# A nanobody against the greasy patch of an acyl carrier protein

How do you grip an acidic protein where many of the handholds are only methyl groups? On this Streptomyces acyl carrier protein, the site combines a helix of alanines and carboxylates with a partly hydrophobic loop. A binder has to cover the nonpolar surface without stranding charges away from water.

The target sequence: MGKAYGVVADILVGKFQFTEGELSPGATLEEIDLDSLGRVEFALTLRESTGVPFGDDQITLDTTLGEIADAVEAAWGAGTAVAPR

The starting nanobody: QVQLVESGGGSVQAGGSLRLSCAASGNLSSFIIVGWFRQAPGKEREGVAALIVKFLLTYYADSVKGRFTVSLDNAKNTVYLQMNSLKPEDTALYYCAAVEKFRGGNPFDPGGYDYWGQGTQVTVSA

Structure prediction before any mutation:
């Protein structure tokens, strides 16, 4: 697990009141029971916190936390500038 | 076992365009990243573009930014590299590569990829 997973987990713990025990890289958003409003807010927070321009339709119920973290790690490794918000 | 096959290479005059294809035998959604690399004679293999497959996020080396575009066609299980405004210095053997689980670091580093095509030659004449 890289630095990006920590950021993803911190968002969920800090803003959405999950505990670290509820989270794992293999867990989907559906499995952690993030509701539709929470998913929208999470996607917005994720884009702002990481600078990665995830599309609105790209973070779905079957997306795992590890997939998100891997995408963020790859984007940071590519030297991506923080996206305007 | 997943296999990657490049096609679309050829010869073109400077200023011309080519579109490369990277067809996968398995489901592209099993990969986290598909990368395009190139190697000119006497030079190191270098990354030119990367696609984060699930999220359709694209990244480019500075040398090709604004000229090259990566896209995905899920129905055809194929990743494309559109190369416009080609220059003689773009002449190289072009490879697509993929990995199922990202190991961190620079997605333009060929060491991060497990699956490779055989390459397709692009030659740009002055």
């Amino acid at each position: 697990m890289g630095k990006a997973y920590g950021v993803v987990a911190d968002i969920l713990v800090g803003k959405f009141q999950f505990t670290e025990g509820e989270l794992s890289p293999g867990a989907t958003l559906e499995e952690i029971d993030l509701d539709s409003l929470g998913r929208v807010e999470f996607a917005l927070t994720l884009r702002e916190s990481t600078g990665v321009p995830f599309g609105d339709d790209q973070i779905t119920l079957d997306t795992t936390l590890g997939e998100i973290a891997d995408a963020v790690e790859a984007a940071w490794g590519a030297g991506t500038a923080v996206a305007p918000r | 076992q997943v296999q990657l096959v490049e096609s679309g290479g050829g010869s073109v005059q400077a200023g011309g365009s080519l579109r490369l294809s990277c067809a996968a035998s398995g489901n592209l959604s099993s990969f986290i990243i598909v990368g395009w690399f190139r190697q000119a004679p006497g030079k190191e293999r270098e990354g030119v573009a990367a696609l984060i497959v699930k999220f359709l996020l694209t990244y480019y080396a500075d040398s090709v930014k604004g000229r090259f575009t990566v896209s995905l066609d899920n129905a055809k299980n194929t990743v494309y590299l559109q190369m416009n405004s080609l220059k003689p210095e773009d002449t190289a053997l072009y490879y697509c590569a993929a990995v199922e689980k990202f190991r961190g670091g620079n997605p333009f580093d060929p060491g991060g990829y497990d699956y490779w095509g055989q390459g397709t030659q692009v030659t740009v004449s002055a």

All structures and binding outcomes here are computed, and none comes from an experiment. Numbering is sequential along each chain, with no antibody scheme. Substitutions are always in the binder, and target residues are labelled as such.

At the start, the binder's CDR2 loop spans the target's loop and helix, while CDR3 lies toward the helix's end. Each variant is built on and compared with the running best, which stays the starting design until a replacement is named.

## CDR2 and CDR3 across the site

How would you categorise I52→Y + L57→I: affinity-enhancing, affinity-reducing or neutral?

Prediction: Affinity-reducing. Y52 hydrogen-bonds to the backbone of target E67 and reaches target D70, but gives up target A74. I57 loses target P53, and binder K54 loses its salt bridge to target D62. New hydrogen bonds elsewhere apparently fail to compensate.

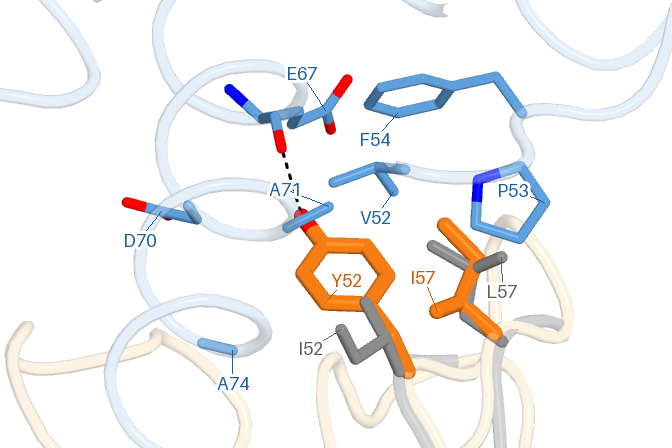
I52→Y and L57→I near target V52, P53, F54, E67 and A71, with old side chains gray, new ones orange and target residues blue. Throughout, dashed lines are the polar contacts of just the one model drawn; some don't hold up in repeat predictions, and the text doesn't count them.

Is T58→W + F102→Y a good or bad idea for binding?

Prediction: A bad idea, as binding drops. Position 58 makes no steady contact with either side chain, and Y102 covers target D70, E73 and A74 just as phenylalanine does. The contacts leave this drop unexplained.

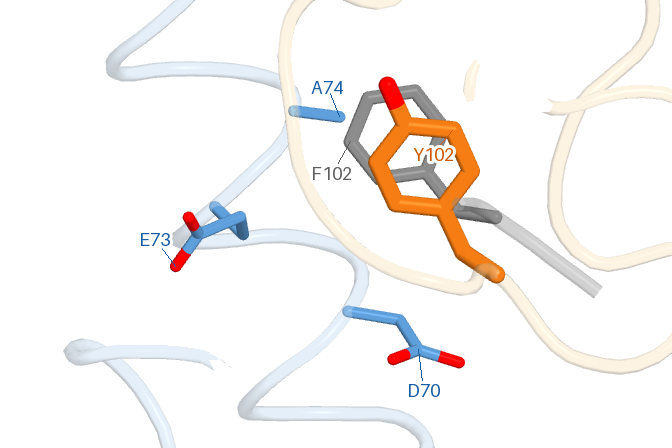
F102→Y beside target D70, E73 and A74.

Is binding impaired by L56→G + L57→I?

Prediction: Yes, impaired. Position 56 only grazes target Q58 before and after. I57 keeps target F54 but loses target V52 and P53, and binder I52 slips off target A74. Glycine's flexibility may loosen the loop, though the two effects cannot be separated.

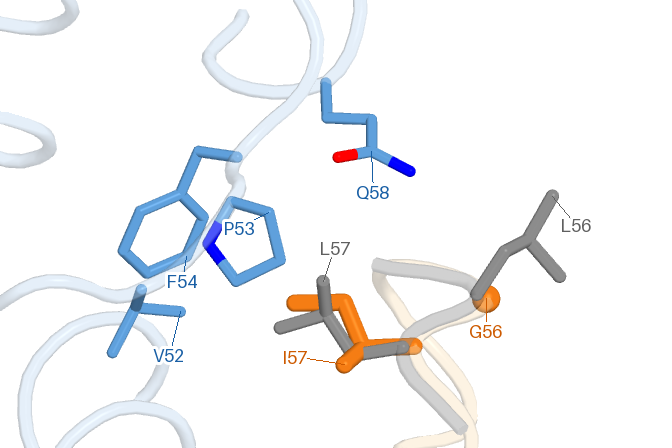
L56→G and L57→I near target V52, P53, F54 and Q58.

## The hydrophobic centre and its rim

A colleague thinks I52→Q + F55→V + G105→N binds more poorly than the running best. Is that true?

Prediction: Yes, far more poorly, with no reliable bound structure. In the running best, F55 nestles among target F54, Q58, T63, E67, I68 and A71, a span valine probably cannot fill. Glutamine also brings polarity to where I52 covers target A71 and A74, while asparagine adds bulk near target E73 and G77.

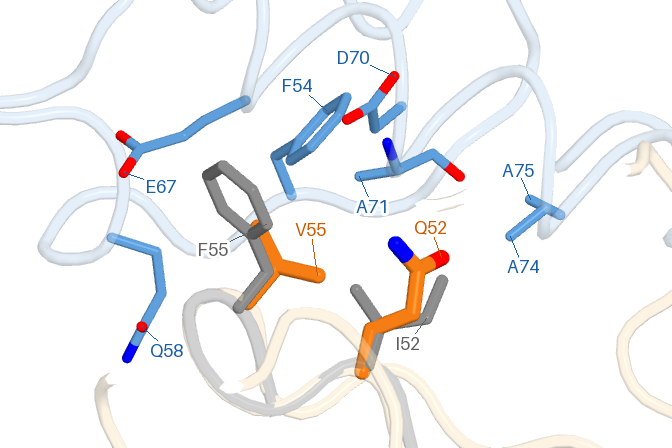
F55→V and I52→Q, laid onto the earlier design's pose, near target F54, Q58, A71 and A74.

Does Y59→F + N106→D enhance affinity, reduce it or leave it alone?

Prediction: It is roughly affinity-neutral, and the running best stays. F59 keeps target A75 and A78 and adds target T80, suggesting that the tyrosine hydroxyl is dispensable. Position 106 merely brushes target G77 either way.

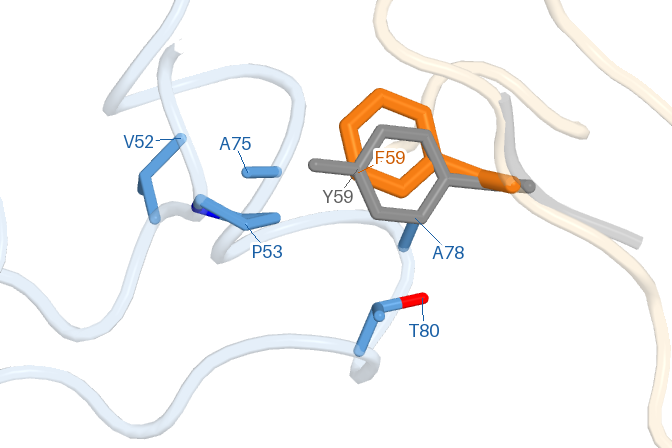
Y59→F beside target A75, A78 and T80.

What about F55→E + L57→T: good idea or bad?

Prediction: Bad, since binding falls sharply and the model cannot settle on a complex. Both original side chains lie against target F54. Burying a carboxylate there, close to target E67, is probably costly, and threonine offers less nonpolar surface than leucine.

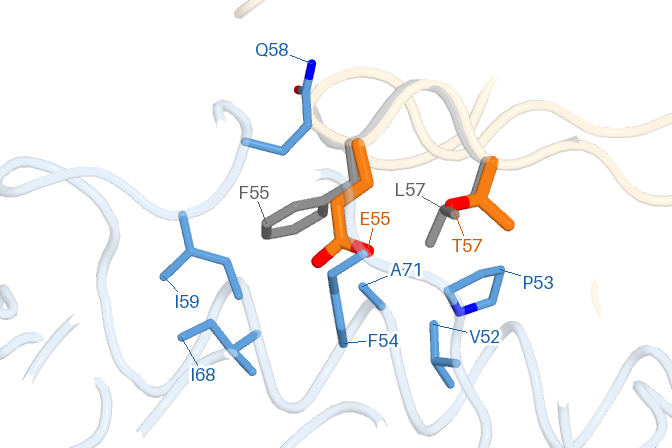
F55→E and L57→T, laid onto the earlier design's pose, near target V52, P53, F54 and I68.

Does I52→T + F102→L impair binding?

Prediction: It does. T52 hardly reaches target A71, where isoleucine covers both it and target A74, and L102 loses target E73. Less coverage of the helix may outweigh a new backbone hydrogen bond between binder G105 and target G77.

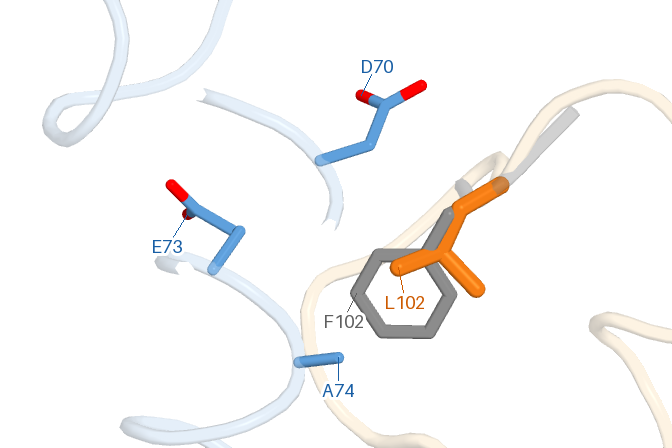
F102→L beside target D70, E73 and A74.

Is my colleague right that L57→V + F102→H weakens binding?

Prediction: Yes, greatly, and no dependable docking emerges. Valine shortens the side chain covering target V52, P53 and F54, while histidine puts a more polar ring by target A74. Trimming hydrophobic contact in both places may be too much.

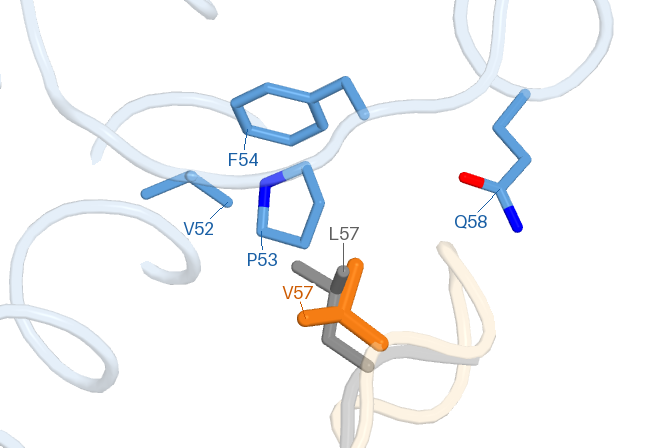
L57→V near target V52, P53 and F54.

Where does F55→W + Y59→W + N106→G fall: enhancing, reducing or neutral?

Prediction: Strongly affinity-reducing, leaving the binder's placement uncertain. Tryptophan may be too large for F55's niche by target F54 and I68, or for Y59's spot on target A75 and A78. Glycine removes a side chain that scarcely meets the target.

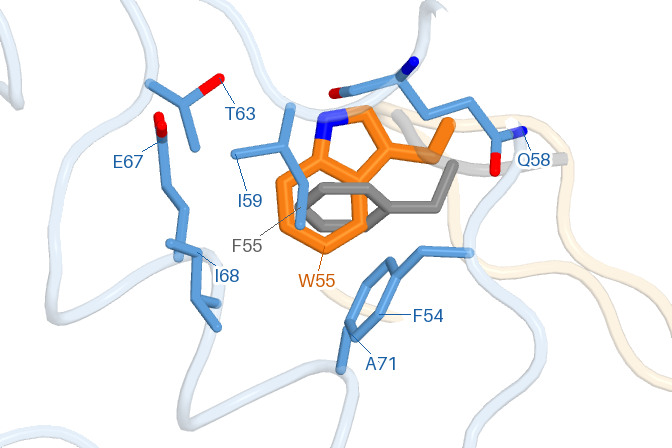
F55→W among target F54, Q58, E67, I68 and A71.

Would L56→G + L57→E be a good move for binding?

Prediction: No, binding plunges and no convincing complex forms. L56 has little contact to lose, but glutamate brings a charge to where L57 covers target V52, P53 and F54. Those side chains offer nothing to pair with it.

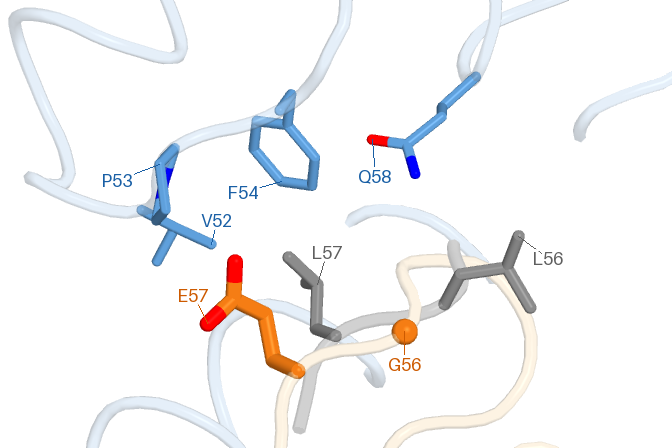
L56→G and L57→E near target V52, P53, F54 and Q58.

## Along the helix face

Does binding suffer with I33→L + F102→L?

Prediction: No, it is about preserved, and the running best is unchanged. Position 33 stays marginal, and L102 keeps target D70, E73 and A74. Binder K54 loses target D62 and T63 at little apparent cost. Leucine's tolerance here suggests that I52→T drives the earlier drop with F102→L.

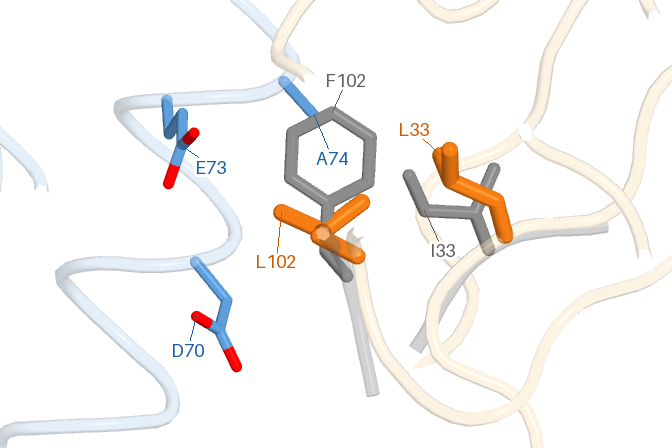
I33→L and F102→L near target D70, E73 and A74.

My colleague expects I52→L + F55→Y to bind less well than the running best. Do you agree?

Prediction: Yes, far less well, with no trustworthy binding geometry. Tyrosine may push a hydroxyl into the nonpolar niche by target F54 and I68. Leucine's different branching over target A71 and A74 could also contribute.

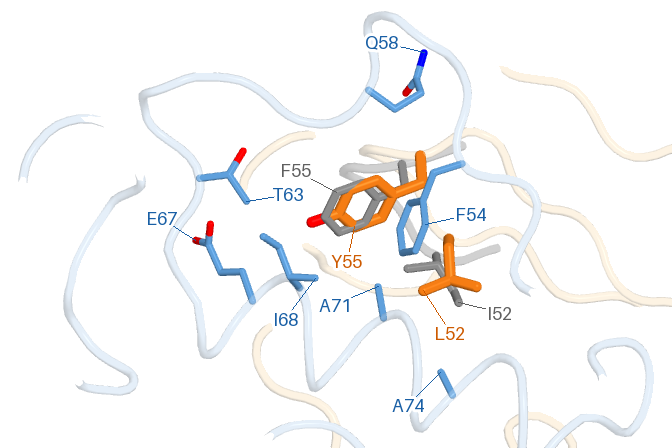
I52→L and F55→Y near target F54, I68, A71 and A74.

Which label fits I52→F + Y59→E: enhancing, reducing or neutral?

Prediction: Heavily affinity-reducing, and the complex cannot be placed with confidence. Glutamate replaces a ring resting on target A75 and A78, whose methyl groups cannot satisfy a charge. The part played by the added bulk at 52, over target A71 and A74, is unclear.

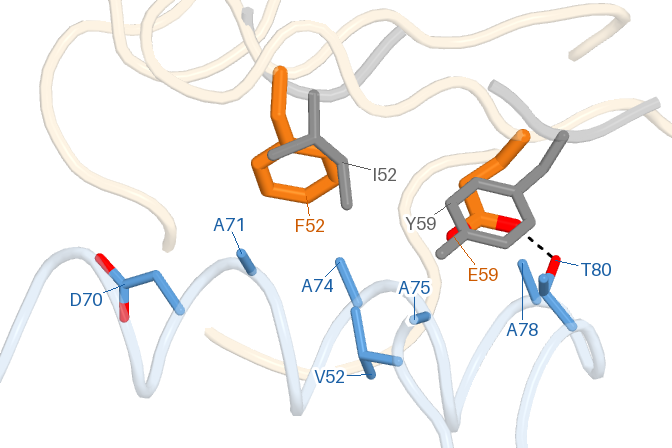
I52→F and Y59→E near target A71, A74, A75 and A78.

Good idea or bad: K54→V + Y59→W?

Prediction: Bad, with a steep fall in binding and no credible docked structure. Valine cannot form lysine's salt bridges to target D62 and E67. Tryptophan at 59 now features in a second large loss, hinting at crowding by target A75 and A78, though it is never tested alone.

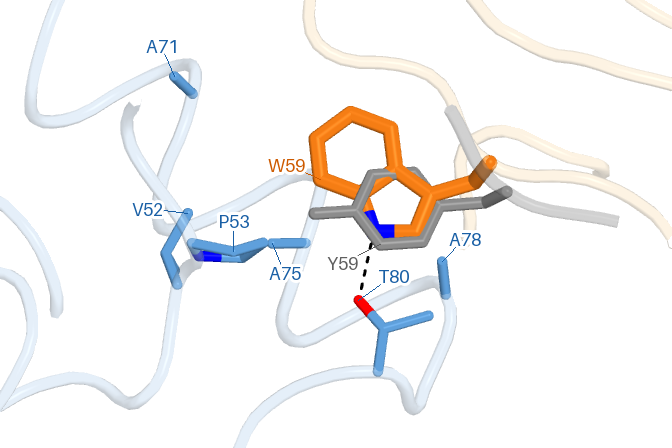
Y59→W near target A71, A75 and A78.

Is binding impaired by I52→Y + L56→N + Y59→M?

Prediction: Not at all: it is enhanced, and this becomes the running best. Y52 keeps target A71 and A74 and adds target D70, while M59 adds target A74 to A75 and A78. N56 remains peripheral. Binder K65 and G105 gain hydrogen bonds to target G79 and E73, although the salt bridge to target D62 goes. Flexible methionine may leave the tyrosine room to settle.

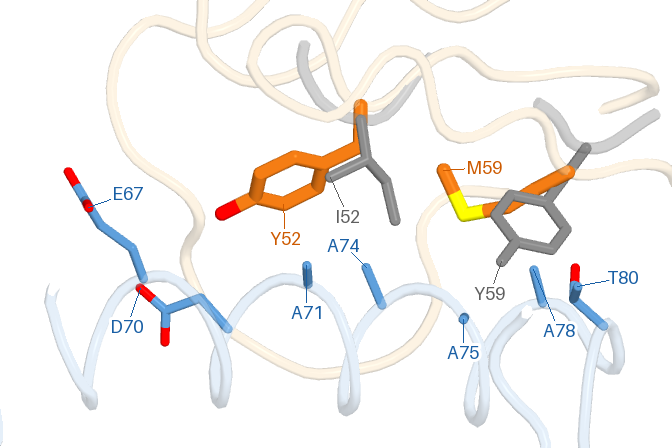
I52→Y and Y59→M near target D70, A71, A74, A75 and A78.

## The target's loop and the edges of the site

A colleague suspects that L57→I + F102→Y binds more poorly than the new running best. Is that so?

Prediction: No, it binds more strongly, and both substitutions carry forward. In this background L57 reaches only target V52 and P53, and I57 regains target F54. Binder F55 adds target I59 and a backbone hydrogen bond to target G55, while Y102 keeps the same helix neighbours. Both substitutions appear in earlier losses, so context seems to matter.

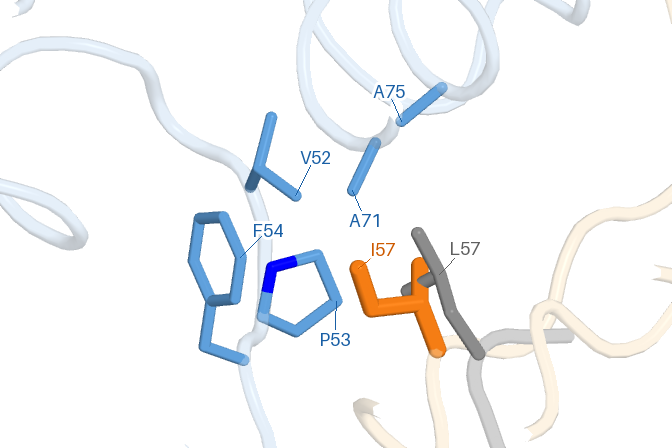
L57→I beside target V52, P53 and F54.

How would you classify the effect of I57→V + Y102→H on affinity?

Prediction: Affinity-reducing, so the running best stands. V57 keeps the same neighbours with a smaller side chain. H102 hydrogen-bonds to target D70, as binder Y52 now does, but loses target E73. The polar gains apparently do not repay the thinner packing.

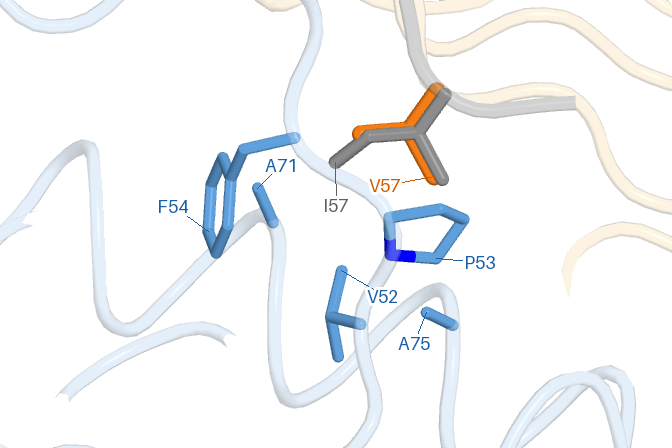
I57→V beside target V52, P53 and F54.

And is N56→L + T58→W a good or bad idea?

Prediction: A good idea, as affinity rises and the variant becomes the running best. The restored leucine rests against target Q58, whereas asparagine only skims target P53 and G55. Position 58 just grazes target T80 either way, and binder M59 loses target A75. Leucine's packing is a plausible cause, but it is not isolated.

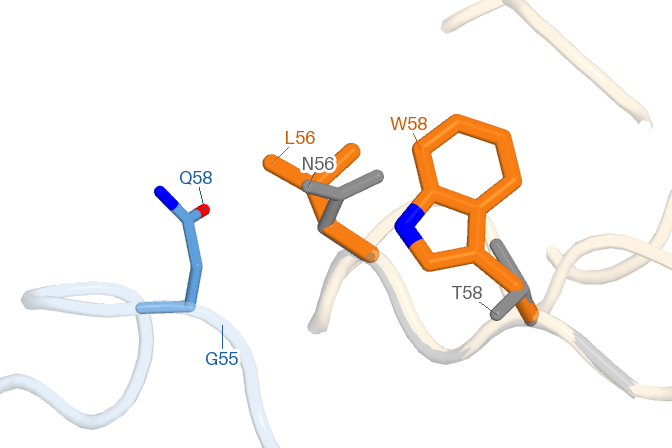
N56→L and T58→W near target G55 and Q58.

## What this target wants

The best design overall carries I52→Y + L57→I + T58→W + Y59→M + F102→Y. It is predicted to bind far better than the start, with a confidently modelled interface.

Its sequence: QVQLVESGGGSVQAGGSLRLSCAASGNLSSFIIVGWFRQAPGKEREGVAALYVKFLIWMYADSVKGRFTVSLDNAKNTVYLQMNSLKPEDTALYYCAAVEKYRGGNPFDPGGYDYWGQGTQVTVSA

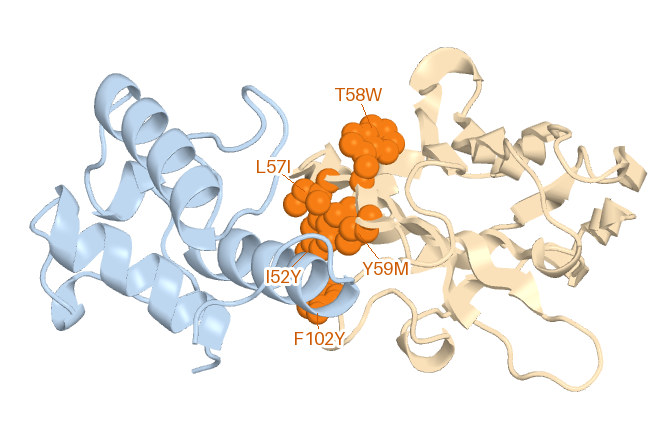
The final complex, with the target pale blue, the binder pale orange and side chains that differ from the start as orange spheres.

The predictions favor a broad hydrophobic surface centred on binder F55, in the niche by target F54, I68 and A71. Every variant replacing it fares far worse, though each has other changes too. Beside it, they favor leucine at 56 against target Q58 and, in the final background, isoleucine at 57 over target V52, P53 and F54.

Along the helix, the favored combination is tyrosine at 52, methionine at 59 and tyrosine at 102, covering the target's alanines and the flanks of its acidic side chains. Binder K54 stays against target E67, and binder P107 and F108 cover target A78. W58 has no clear contact role.

The predictions argue against carboxylates at 55, 57 or 59, tryptophan at 55 or 59, and smaller side chains at 52 or 57. They also favor judging substitutions together, since several in the final design first appear in variants that lose.